The target is bacterial DNA-3-methyladenine glycosylase II.

Target sequence: MNFIYSNAEIEYLKHKDKILSDIIDKIGHIEREIDTDLFSSVIHHIIGQQISTKAQATIWKRMKEHLKEINASSILSAGTTGLQSFGMTYRKAEYLTDFATKIQNGEFDLQSITYMSDKEAIDKLTSLKGIGVWTAEMILLFCLQRPNIFSFDDLAIQRGLRMVYHHRKITRKMFEKYQKRFSPYCSVASLYLWAVAGGVIDGMRDYAPKGKVRKNG

Starting minibinder, the first baseline: SAFFRLLPLVAGSDFFFEFTGLLNRMQRFNAFFNERLVREIIEEMRENGISEEAVELFREWVEEMR

Backbone model:
């Protein structure tokens, strides 16, 4: 299943930004796979914290084989011991069981997220242990298909903006200007910025200063 | 910074989105001292046909961030 967008979003963005218009024309329609289940999307992201995609896929495969269906009931039935047997840390197993408990108790209502604003949904998702702002934005975009997600912290969005608009760096102020311009279709704009950052258009440069060192642990 | 020389070498690969996702998480959790994760990312880079030049830049960036 792919992220759905139409000519309406495209024509809006092209009208708002002529540079982006040229980019959209060069790339054409973007196919991007989505998650269809919010519960399993959250579980999957928690498992993926601080491990490789391959290690995450291994744990996920074991979970799907043993649990058959990943939901609050099956997570709680496995318990922390069962979850650890799939190859995750005890801390992750606690995060998963904490989340599943909140779902089962009605303390966290996943379905209510669908009526929330993007800000409220991000706040709600980041209240979960193991979920930060960037992860919440990815869930909103690629699971909930929210139309107006624009992630300041995403390294590829930063690179895409530098490449398209010839900036050496993207400040919060500049980002907010682009966010306002692309609203309410920031998610579609993000797809194109990600594609640009990925090198799909030959001859585009990243204007970041090459000698800058980033040191903050 | 090695980071800005690294990204162009991974761009053009089907791995790019996944790779930047891994780097976003690594930076967010300050996982630069996680030796196993670093080795696993390098292995994934190689499995996806990413050049040894890019692998070397990734190692350099990890050291810069420590």
């Amino acid at each position: 299943m792919n992220f759905i967008y139409s000519n309406a979003e495209i024509e809006y963005l092209k009208h708002k930004d002529k540079i982006l218009s040229d980019i959209i024309d060069k790339i054409g329609h973007i196919e991007r796979e989505i998650d269809t289940d919010l519960f399993s999307s959250v579980i999957h992201h928690i498992i993926g914290q601080q491990i490789s995609t391959k290690a995450q896929a291994t744990i996920w495969k074991r979970m799907k084989e043993h649990l058959k269906e990943i939901n609050a009931s099956s997570i709680l039935s496995a318990g922390t011991t069962g979850l650890q047997s799939f190859g995750m840390t005890y801390r992750k197993a606690e995060y998963l069981t904490d989340f599943a408990t909140k779902i089962q108790n009605g303390e966290f209502d996943l379905q209510s997220i669908t009526y929330m604003s993007d800000k409220e949904a991000i706040d709600k998702l980041t209240s979960l242990k193991g979920i930060g702002v960037w992860t919440a934005e990815m869930i909103l975009l690629f699971c909930l298909q929210r139309p107006n997600i624009f992630s300041f912290d995403d390294l590829a969005i930063q690179r895409g903006l530098r490449m398209v608009y010839h900036h050496r760096k993207i400040t919060r102020k500049m980002f907010e200007k682009y966010q306002k311009r692309f609203s309410p279709y920031c998610s579609v704009a993000s797809l194109y910025l990600w594609a640009v950052a990925g090198g799909v258009i030959d001859g585009m440069r990243d204007y970041a200063p090459k000698g800058k060192v980033r040191k903050n642990g | 910074s090695a980071f800005f020389r690294l990204l162009p070498l991974v761009a053009g690969s089907d791995f790019f989105f996944e790779f930047t996702g891994l780097l976003n998480r690594m930076q967010r959790f300050n996982a630069f001292f996680n030796e196993r994760l670093v080795r696993e990312i390098i292995e994934e880079m190689r499995e996806n046909g990413i050049s040894e030049e890019a692998v070397e830049l990734f190692r350099e960036w990890v050291e810069e961030m420590r």

All structures and binding effects described here are predicted by computation, and none has been measured.

## Design 1: L22D

Does L22D reduce the binder's affinity for the target?

Result: No, predicted affinity seems steady. Leu22, in the binder's second helix, rests against target Ser52. Aspartate instead hydrogen-bonds to target Thr53, including its backbone, while binder Asn24 and Arg25 gain hydrogen bonds to target Asp154 and Thr53, respectively. These bonds may only repay the cost of drawing a charge out of water. The baseline keeps Leu22.

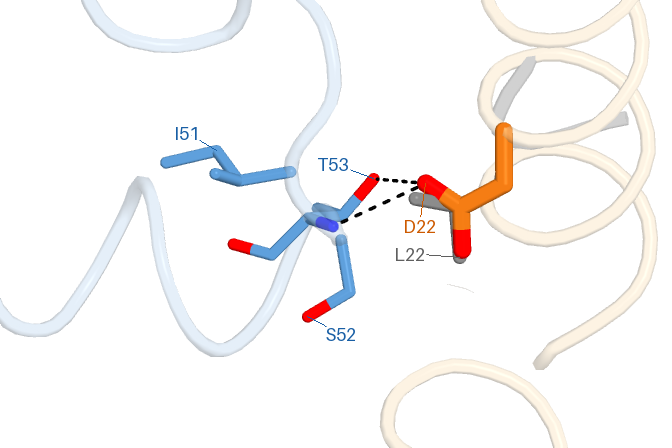
L22D is shown with the old side chain in gray, the new one in orange, and target Ile51, Ser52 and Thr53 in blue. These views use one predicted model apiece and draw its polar contacts as dashes; the text counts only contacts that most of the models share.

## Design 2: S1Y and F17Q

If S1Y and F17Q were adopted together, would they be worth keeping?

Result: No, predicted binding declines sharply. In the baseline, binder Ser1 only brushes the target loop from Lys210 to Val213, whereas Phe17 in the second helix lies against target Arg32, Phe142 and Trp194. The edited binder cannot be placed reliably. Losing an aromatic ring among aromatic neighbors is a plausible cause, but neither edit is tested alone. Both are dropped.

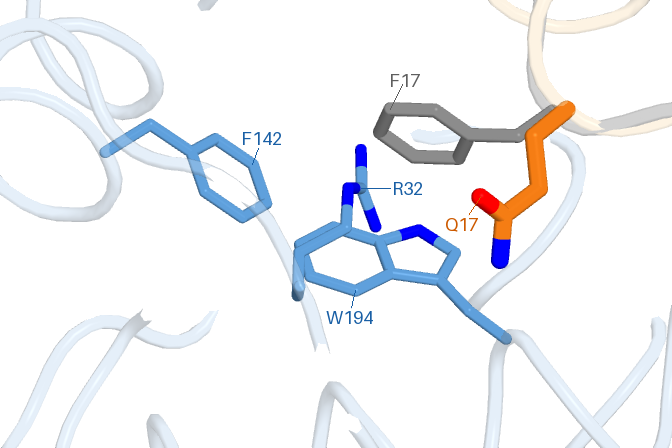
F17Q is shown with target Arg32, Phe142 and Trp194.

## Design 3: E64R

What happens to binding in the E64R variant?

Result: It is predicted to stay put. Position 64 lies in the binder's fourth helix, where neither glutamate nor arginine makes lasting contact with the target. That probably explains why even a charge reversal matters so little. The baseline is unchanged.

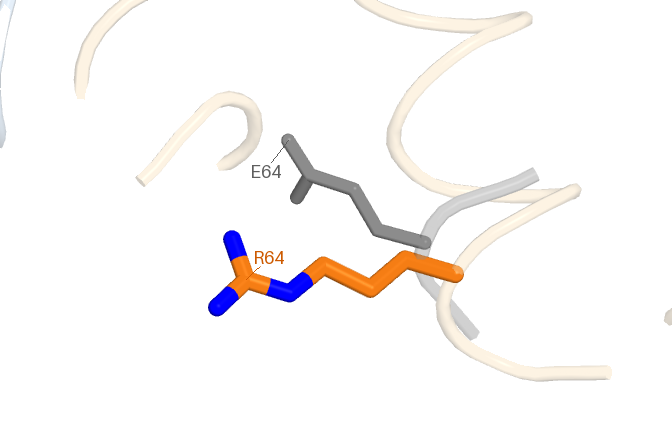
E64R is shown with no target residue near enough to draw.

## Design 4: E18L

Does E18L weaken the binder's hold on the target?

Result: Yes, predicted affinity falls steeply. Glu18, in the binder's second helix, only grazes target Thr53, yet with leucine there the modelled complex becomes uncertain. So faint a contact does not explain so large a loss. Glu18 stays.

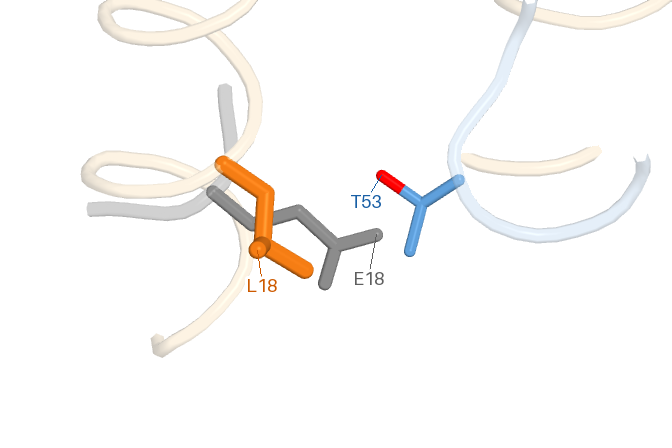
E18L is shown beside target Thr53.

## Design 5: G12Q

Would G12Q be worth keeping for binding purposes?

Result: No, computed binding declines with it. Gly12 sits in the loop after the binder's first helix, its backbone hydrogen-bonded to that of target Gly198. With glutamine, no dependable bound arrangement emerges. Glycine allows close approaches and backbone angles that other residues resist, and this loop may need that freedom. The baseline retains it.

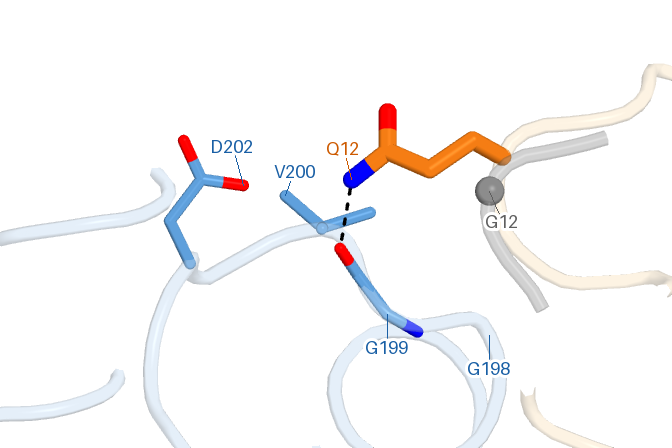
G12Q is shown with target Gly198, Gly199, Val200 and Asp202.

## Design 6: L7F

What happens to binding with L7F?

Result: It is predicted to go down a long way. Leu7, in the binder's first helix, leans on target Arg159, while the phenylalanine variant has no trustworthy placement. Both side chains are hydrophobic, so the difficulty may be the size and shape of the rigid ring. Leu7 remains.

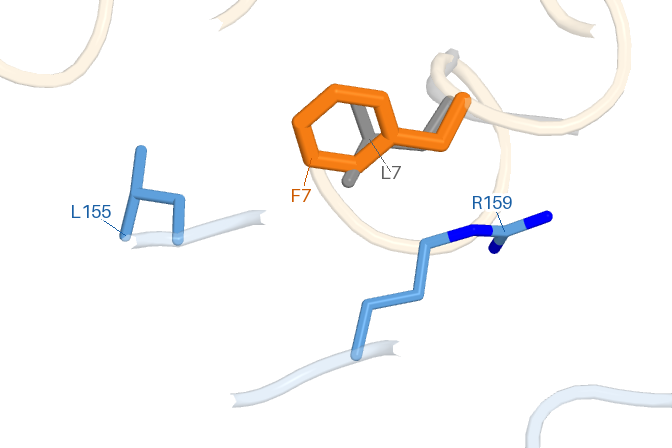
L7F is shown with target Leu155 and Arg159.

## Design 7: E47Y

Does E47Y lower the binder's affinity?

Result: Yes, modelled affinity seems to decrease. Glu47, in the binder's third helix, forms a salt bridge with target Lys54. Tyrosine has no negative charge to offer the lysine, which may account for the decline, although the new complex is too uncertain to show its contacts. The edit is set aside.

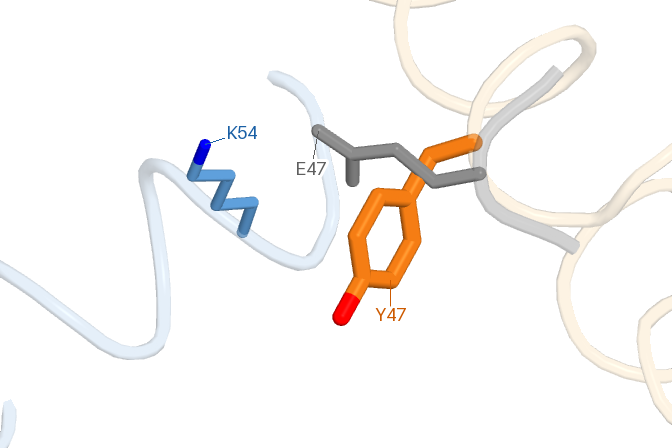
E47Y is shown beside target Lys54.

## Design 8: A11V

If A11V were adopted, would it earn its place?

Result: No, predicted binding declines. Binder Ala11 lies against target Gly198, just before the backbone hydrogen bond made by binder Gly12. With valine, the binder's position is unresolved. A branched side chain may crowd this close approach of the loop, a reading that also fits G12Q. Ala11 stays.

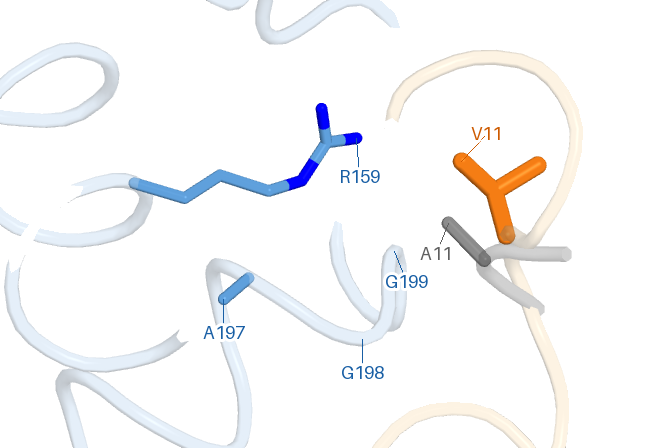
A11V is shown with target Arg159, Ala197, Gly198 and Gly199.

## Design 9: P8D

What happens to binding in the P8D variant?

Result: It is predicted to go up substantially. Pro8, in the binder's first helix, hardly reaches target Arg159. Aspartate forms salt bridges with target Arg159 and Lys210, and binder Phe4 and Phe16 gain contacts with Lys210 and Arg159, respectively.

Pairing with these positive side chains appears to outweigh the nearby negative charge of target Asp206. Replacing proline may also steady the helix. This design becomes the baseline.

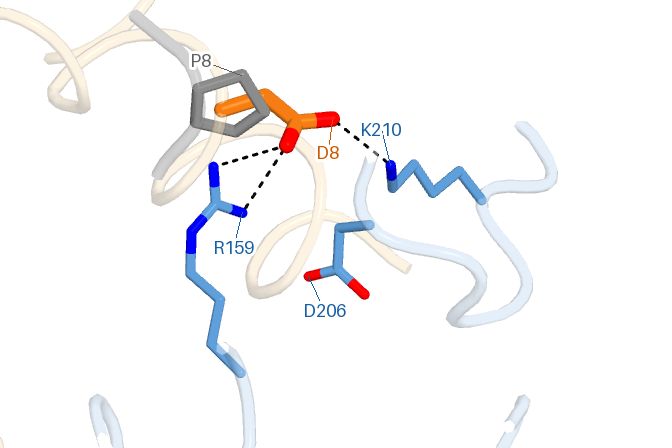
P8D is shown with target Arg159, Asp206 and Lys210.

## Design 10: F4Q

Does F4Q reduce affinity for the target?

Result: Yes, computed affinity decreases. Phe4, in the binder's first helix, spans target Arg162, Ala208 and Lys210, but glutamine keeps only the contact with Ala208. A broad ring probably covers the long arginine and lysine side chains better than a flexible amide can. The baseline keeps Phe4.

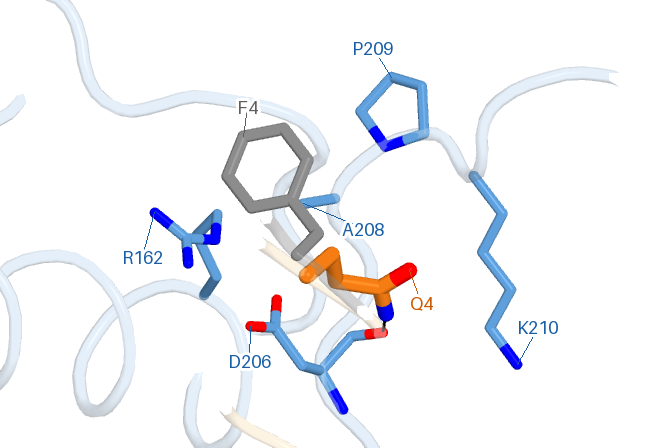
F4Q is shown with target Arg162, Asp206, Ala208, Pro209 and Lys210.

## Design 11: F3L and F4Y

Would F3L and F4Y be worth keeping as a pair?

Result: Yes, predicted binding improves greatly. These first-helix positions keep their partners: binder Leu3 meets target Leu155, and binder Tyr4 meets target Arg162, Ala208 and Lys210. Elsewhere, binder Asn24 gains a hydrogen bond to target Asp154 and loses its packing against Leu155.

Tyrosine preserves the ring that F4Q removes, but such similar contacts do not readily explain the size of the gain, and neither edit can take the credit alone. Both join Asp8 in the baseline.

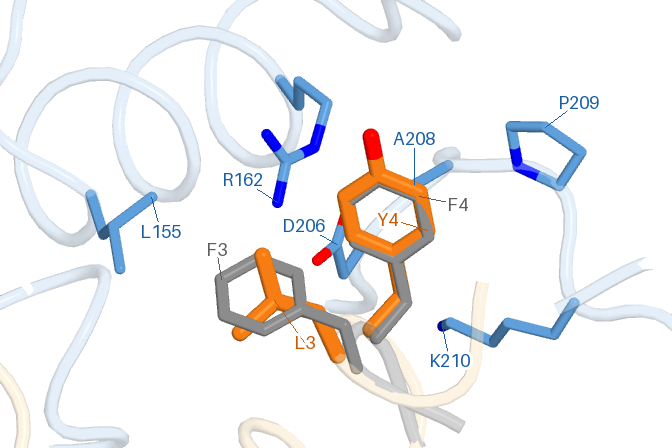
F3L and F4Y are shown with target Leu155, Arg162, Asp206, Ala208, Pro209 and Lys210.

## Design 12: R28Q

How does binding respond to R28Q?

Result: It is expected to go up. Arg28, in the binder's second helix, contacts target Trp134 and Asp153 in the starting design, but in the present baseline it merely skims target Gly132 and Val133. Glutamine settles against Gly132 and hydrogen-bonds to the backbone of target Val133, Trp134 and Thr135, as well as to the Thr135 side chain. Binder Gln27 also gains a hydrogen bond to the backbone of Asp153.

The beginning of a target helix typically exposes backbone NH groups. Glutamine can accept hydrogen bonds from these while arginine's side chain cannot, which may explain the gain. R28Q is carried forward.

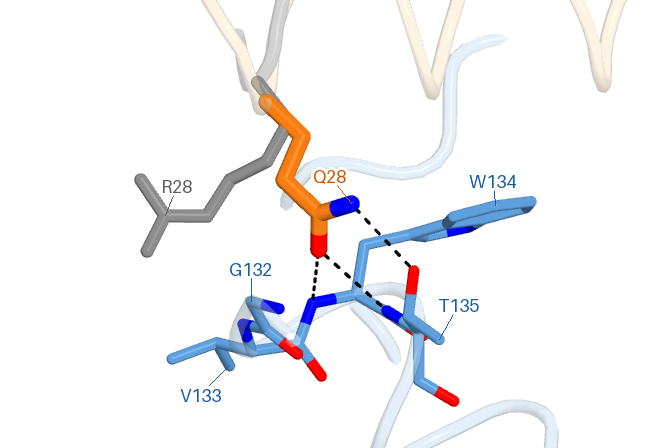
R28Q is shown with target Gly132, Val133, Trp134 and Thr135.

## Design 13: D8Q and Q28T

Do D8Q and Q28T together reduce affinity?

Result: Yes, predicted affinity decreases. The binder's neutral Gln8 loses the salt bridges to target Arg159 and Lys210, and the contacts of binder Phe16 and Tyr4 with those residues disappear too. Binder Thr28, perhaps too short, loses glutamine's hydrogen bonds and only brushes target Gly132 and Trp134. Either edit could contribute, and neither is kept.

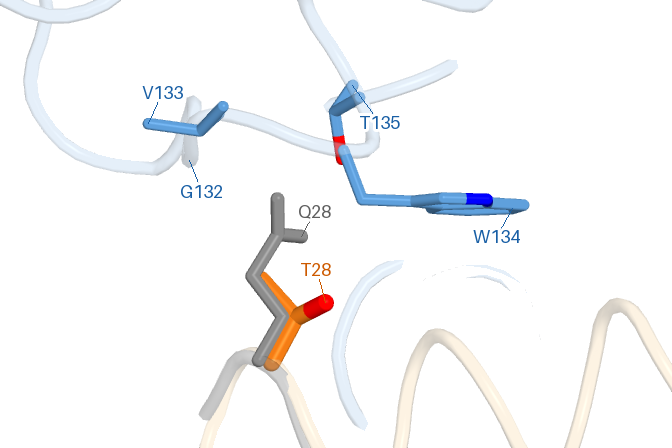
Q28T is shown with target Gly132, Val133, Trp134 and Thr135.

## Design 14: L3E

If L3E were adopted, would it help binding?

Result: Not especially; modelled binding barely changes. Leu3, in the binder's first helix, rests on target Leu155, whereas glutamate makes only glancing contact with Leu155 and Arg162. Binder Gln28 gains a contact with target Trp134. A hydrophobic side chain thus seems optional at position 3, though the baseline keeps leucine.

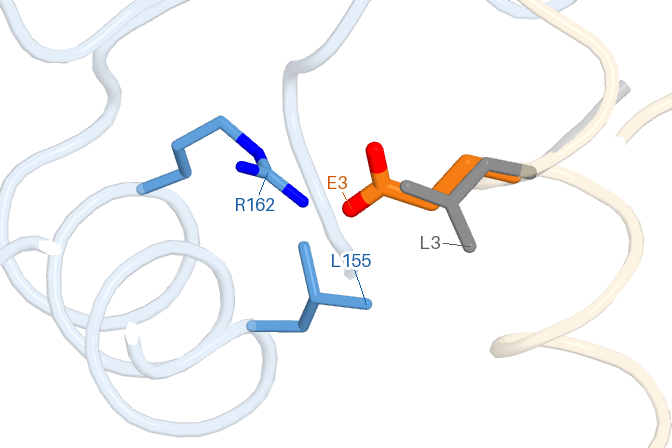
L3E is shown with target Leu155 and Arg162.

## Design 15: Q27M

What happens to binding in the Q27M variant?

Result: It is predicted to hold level. Gln27, in the binder's second helix, touches target Leu155 and hydrogen-bonds to the backbone of target Asp153. Methionine keeps only the Leu155 contact. The hydrogen bond may be worth little, or a more hydrophobic side chain may make up for it. Gln27 stays.

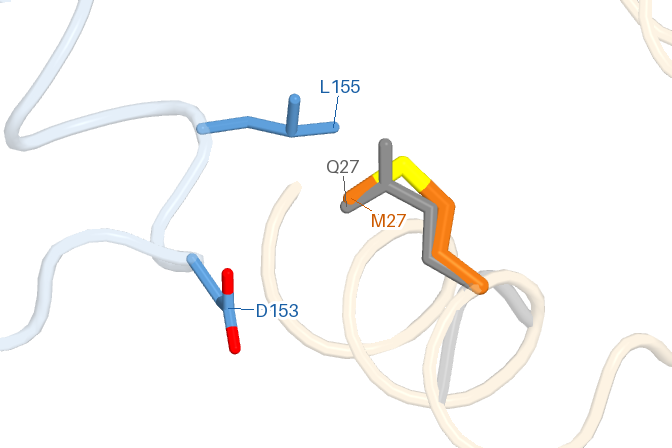
Q27M is shown with target Asp153 and Leu155.

## Design 16: T20V

Does T20V cost the binder any affinity?

Result: No, computed affinity seems steady. Thr20, in the binder's second helix, sits against target Ala156. The similarly shaped valine keeps that contact and also reaches target Leu155, while binder Gln27 loses its own contact with Leu155. The changes may cancel, and threonine's hydroxyl appears dispensable. The baseline is unchanged.

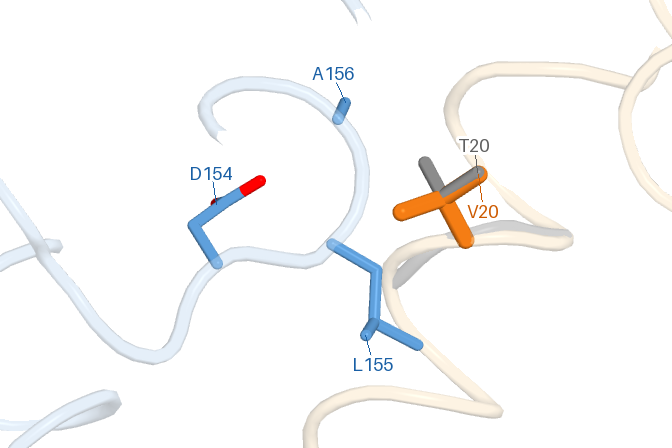
T20V is shown with target Asp154, Leu155 and Ala156.

## Design 17: R5S and Q27R

Would R5S and Q27R be worth adopting together?

Result: Not especially; predicted binding is about the same. Arg5, in the binder's first helix, lies along target Lys210, which the shorter serine scarcely reaches. In the second helix, binder Arg27 reproduces glutamine's contact with target Leu155 and its hydrogen bond to the backbone of target Asp153. Both positions look tolerant, although opposing effects cannot be excluded. Neither edit is kept.

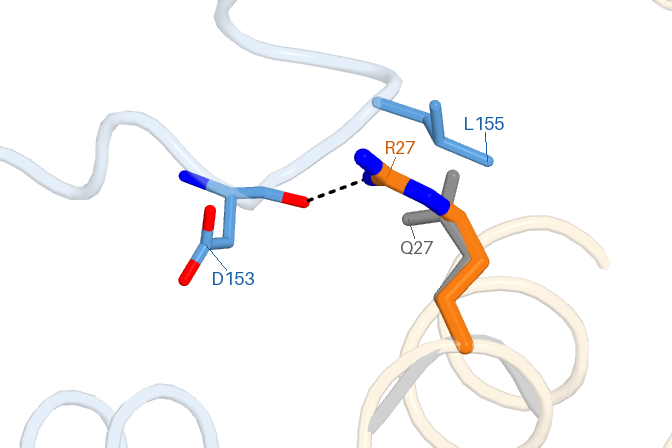
Q27R is shown with target Asp153 and Leu155.

## What the target wants from a binder

The best design overall is Design 12, which carries F3L, F4Y, P8D and R28Q. It has a confidently modelled interface and is predicted to bind far better than the start.

Its sequence: SALYRLLDLVAGSDFFFEFTGLLNRMQQFNAFFNERLVREIIEEMRENGISEEAVELFREWVEEMR

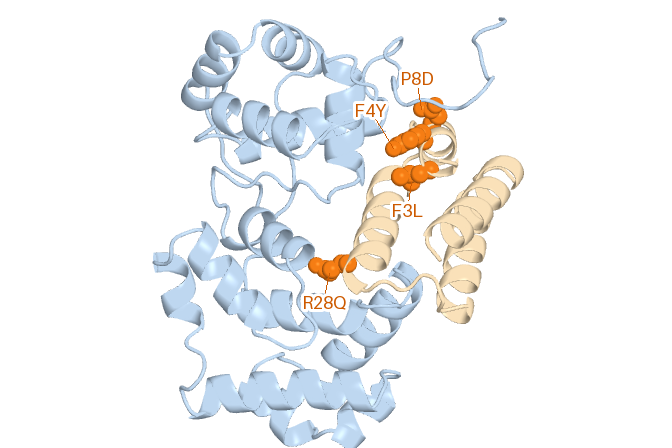
The final complex is shown with the target in pale blue, the binder in pale orange, and the side chains that differ from the start as orange spheres.

The predictions favor polar side chains matched to specific partners. Aspartate at binder position 8 pairs with target Arg159 and Lys210, and glutamine at binder position 28 reaches the target backbone from Val133 to Thr135. Each is supported by an edit made alone. They also favor an aromatic ring at binder position 4, across target Arg162, Ala208 and Lys210, with Tyr4 and Leu3 the pairing carried forward.

Several starting features of the binder appear worth preserving: leucine at position 7 against target Arg159, the small Ala11 and Gly12 near target Gly198, and an acid at position 47 opposite target Lys54. Binder Glu18 is preferred to leucine for unclear reasons. Binder Phe17, against target Trp194, probably matters too, though it is changed only alongside another edit. Binder positions 3, 5, 20, 22, 27 and 64 each accept a substitution with little predicted effect, even when hydrogen bonds are gained or lost.

The predictions argue against adding bulk at binder positions 7, 11 and 12, removing the ring at position 4, or giving up the salt bridges and the backbone hydrogen bonds made by binder Gly12 and Gln28.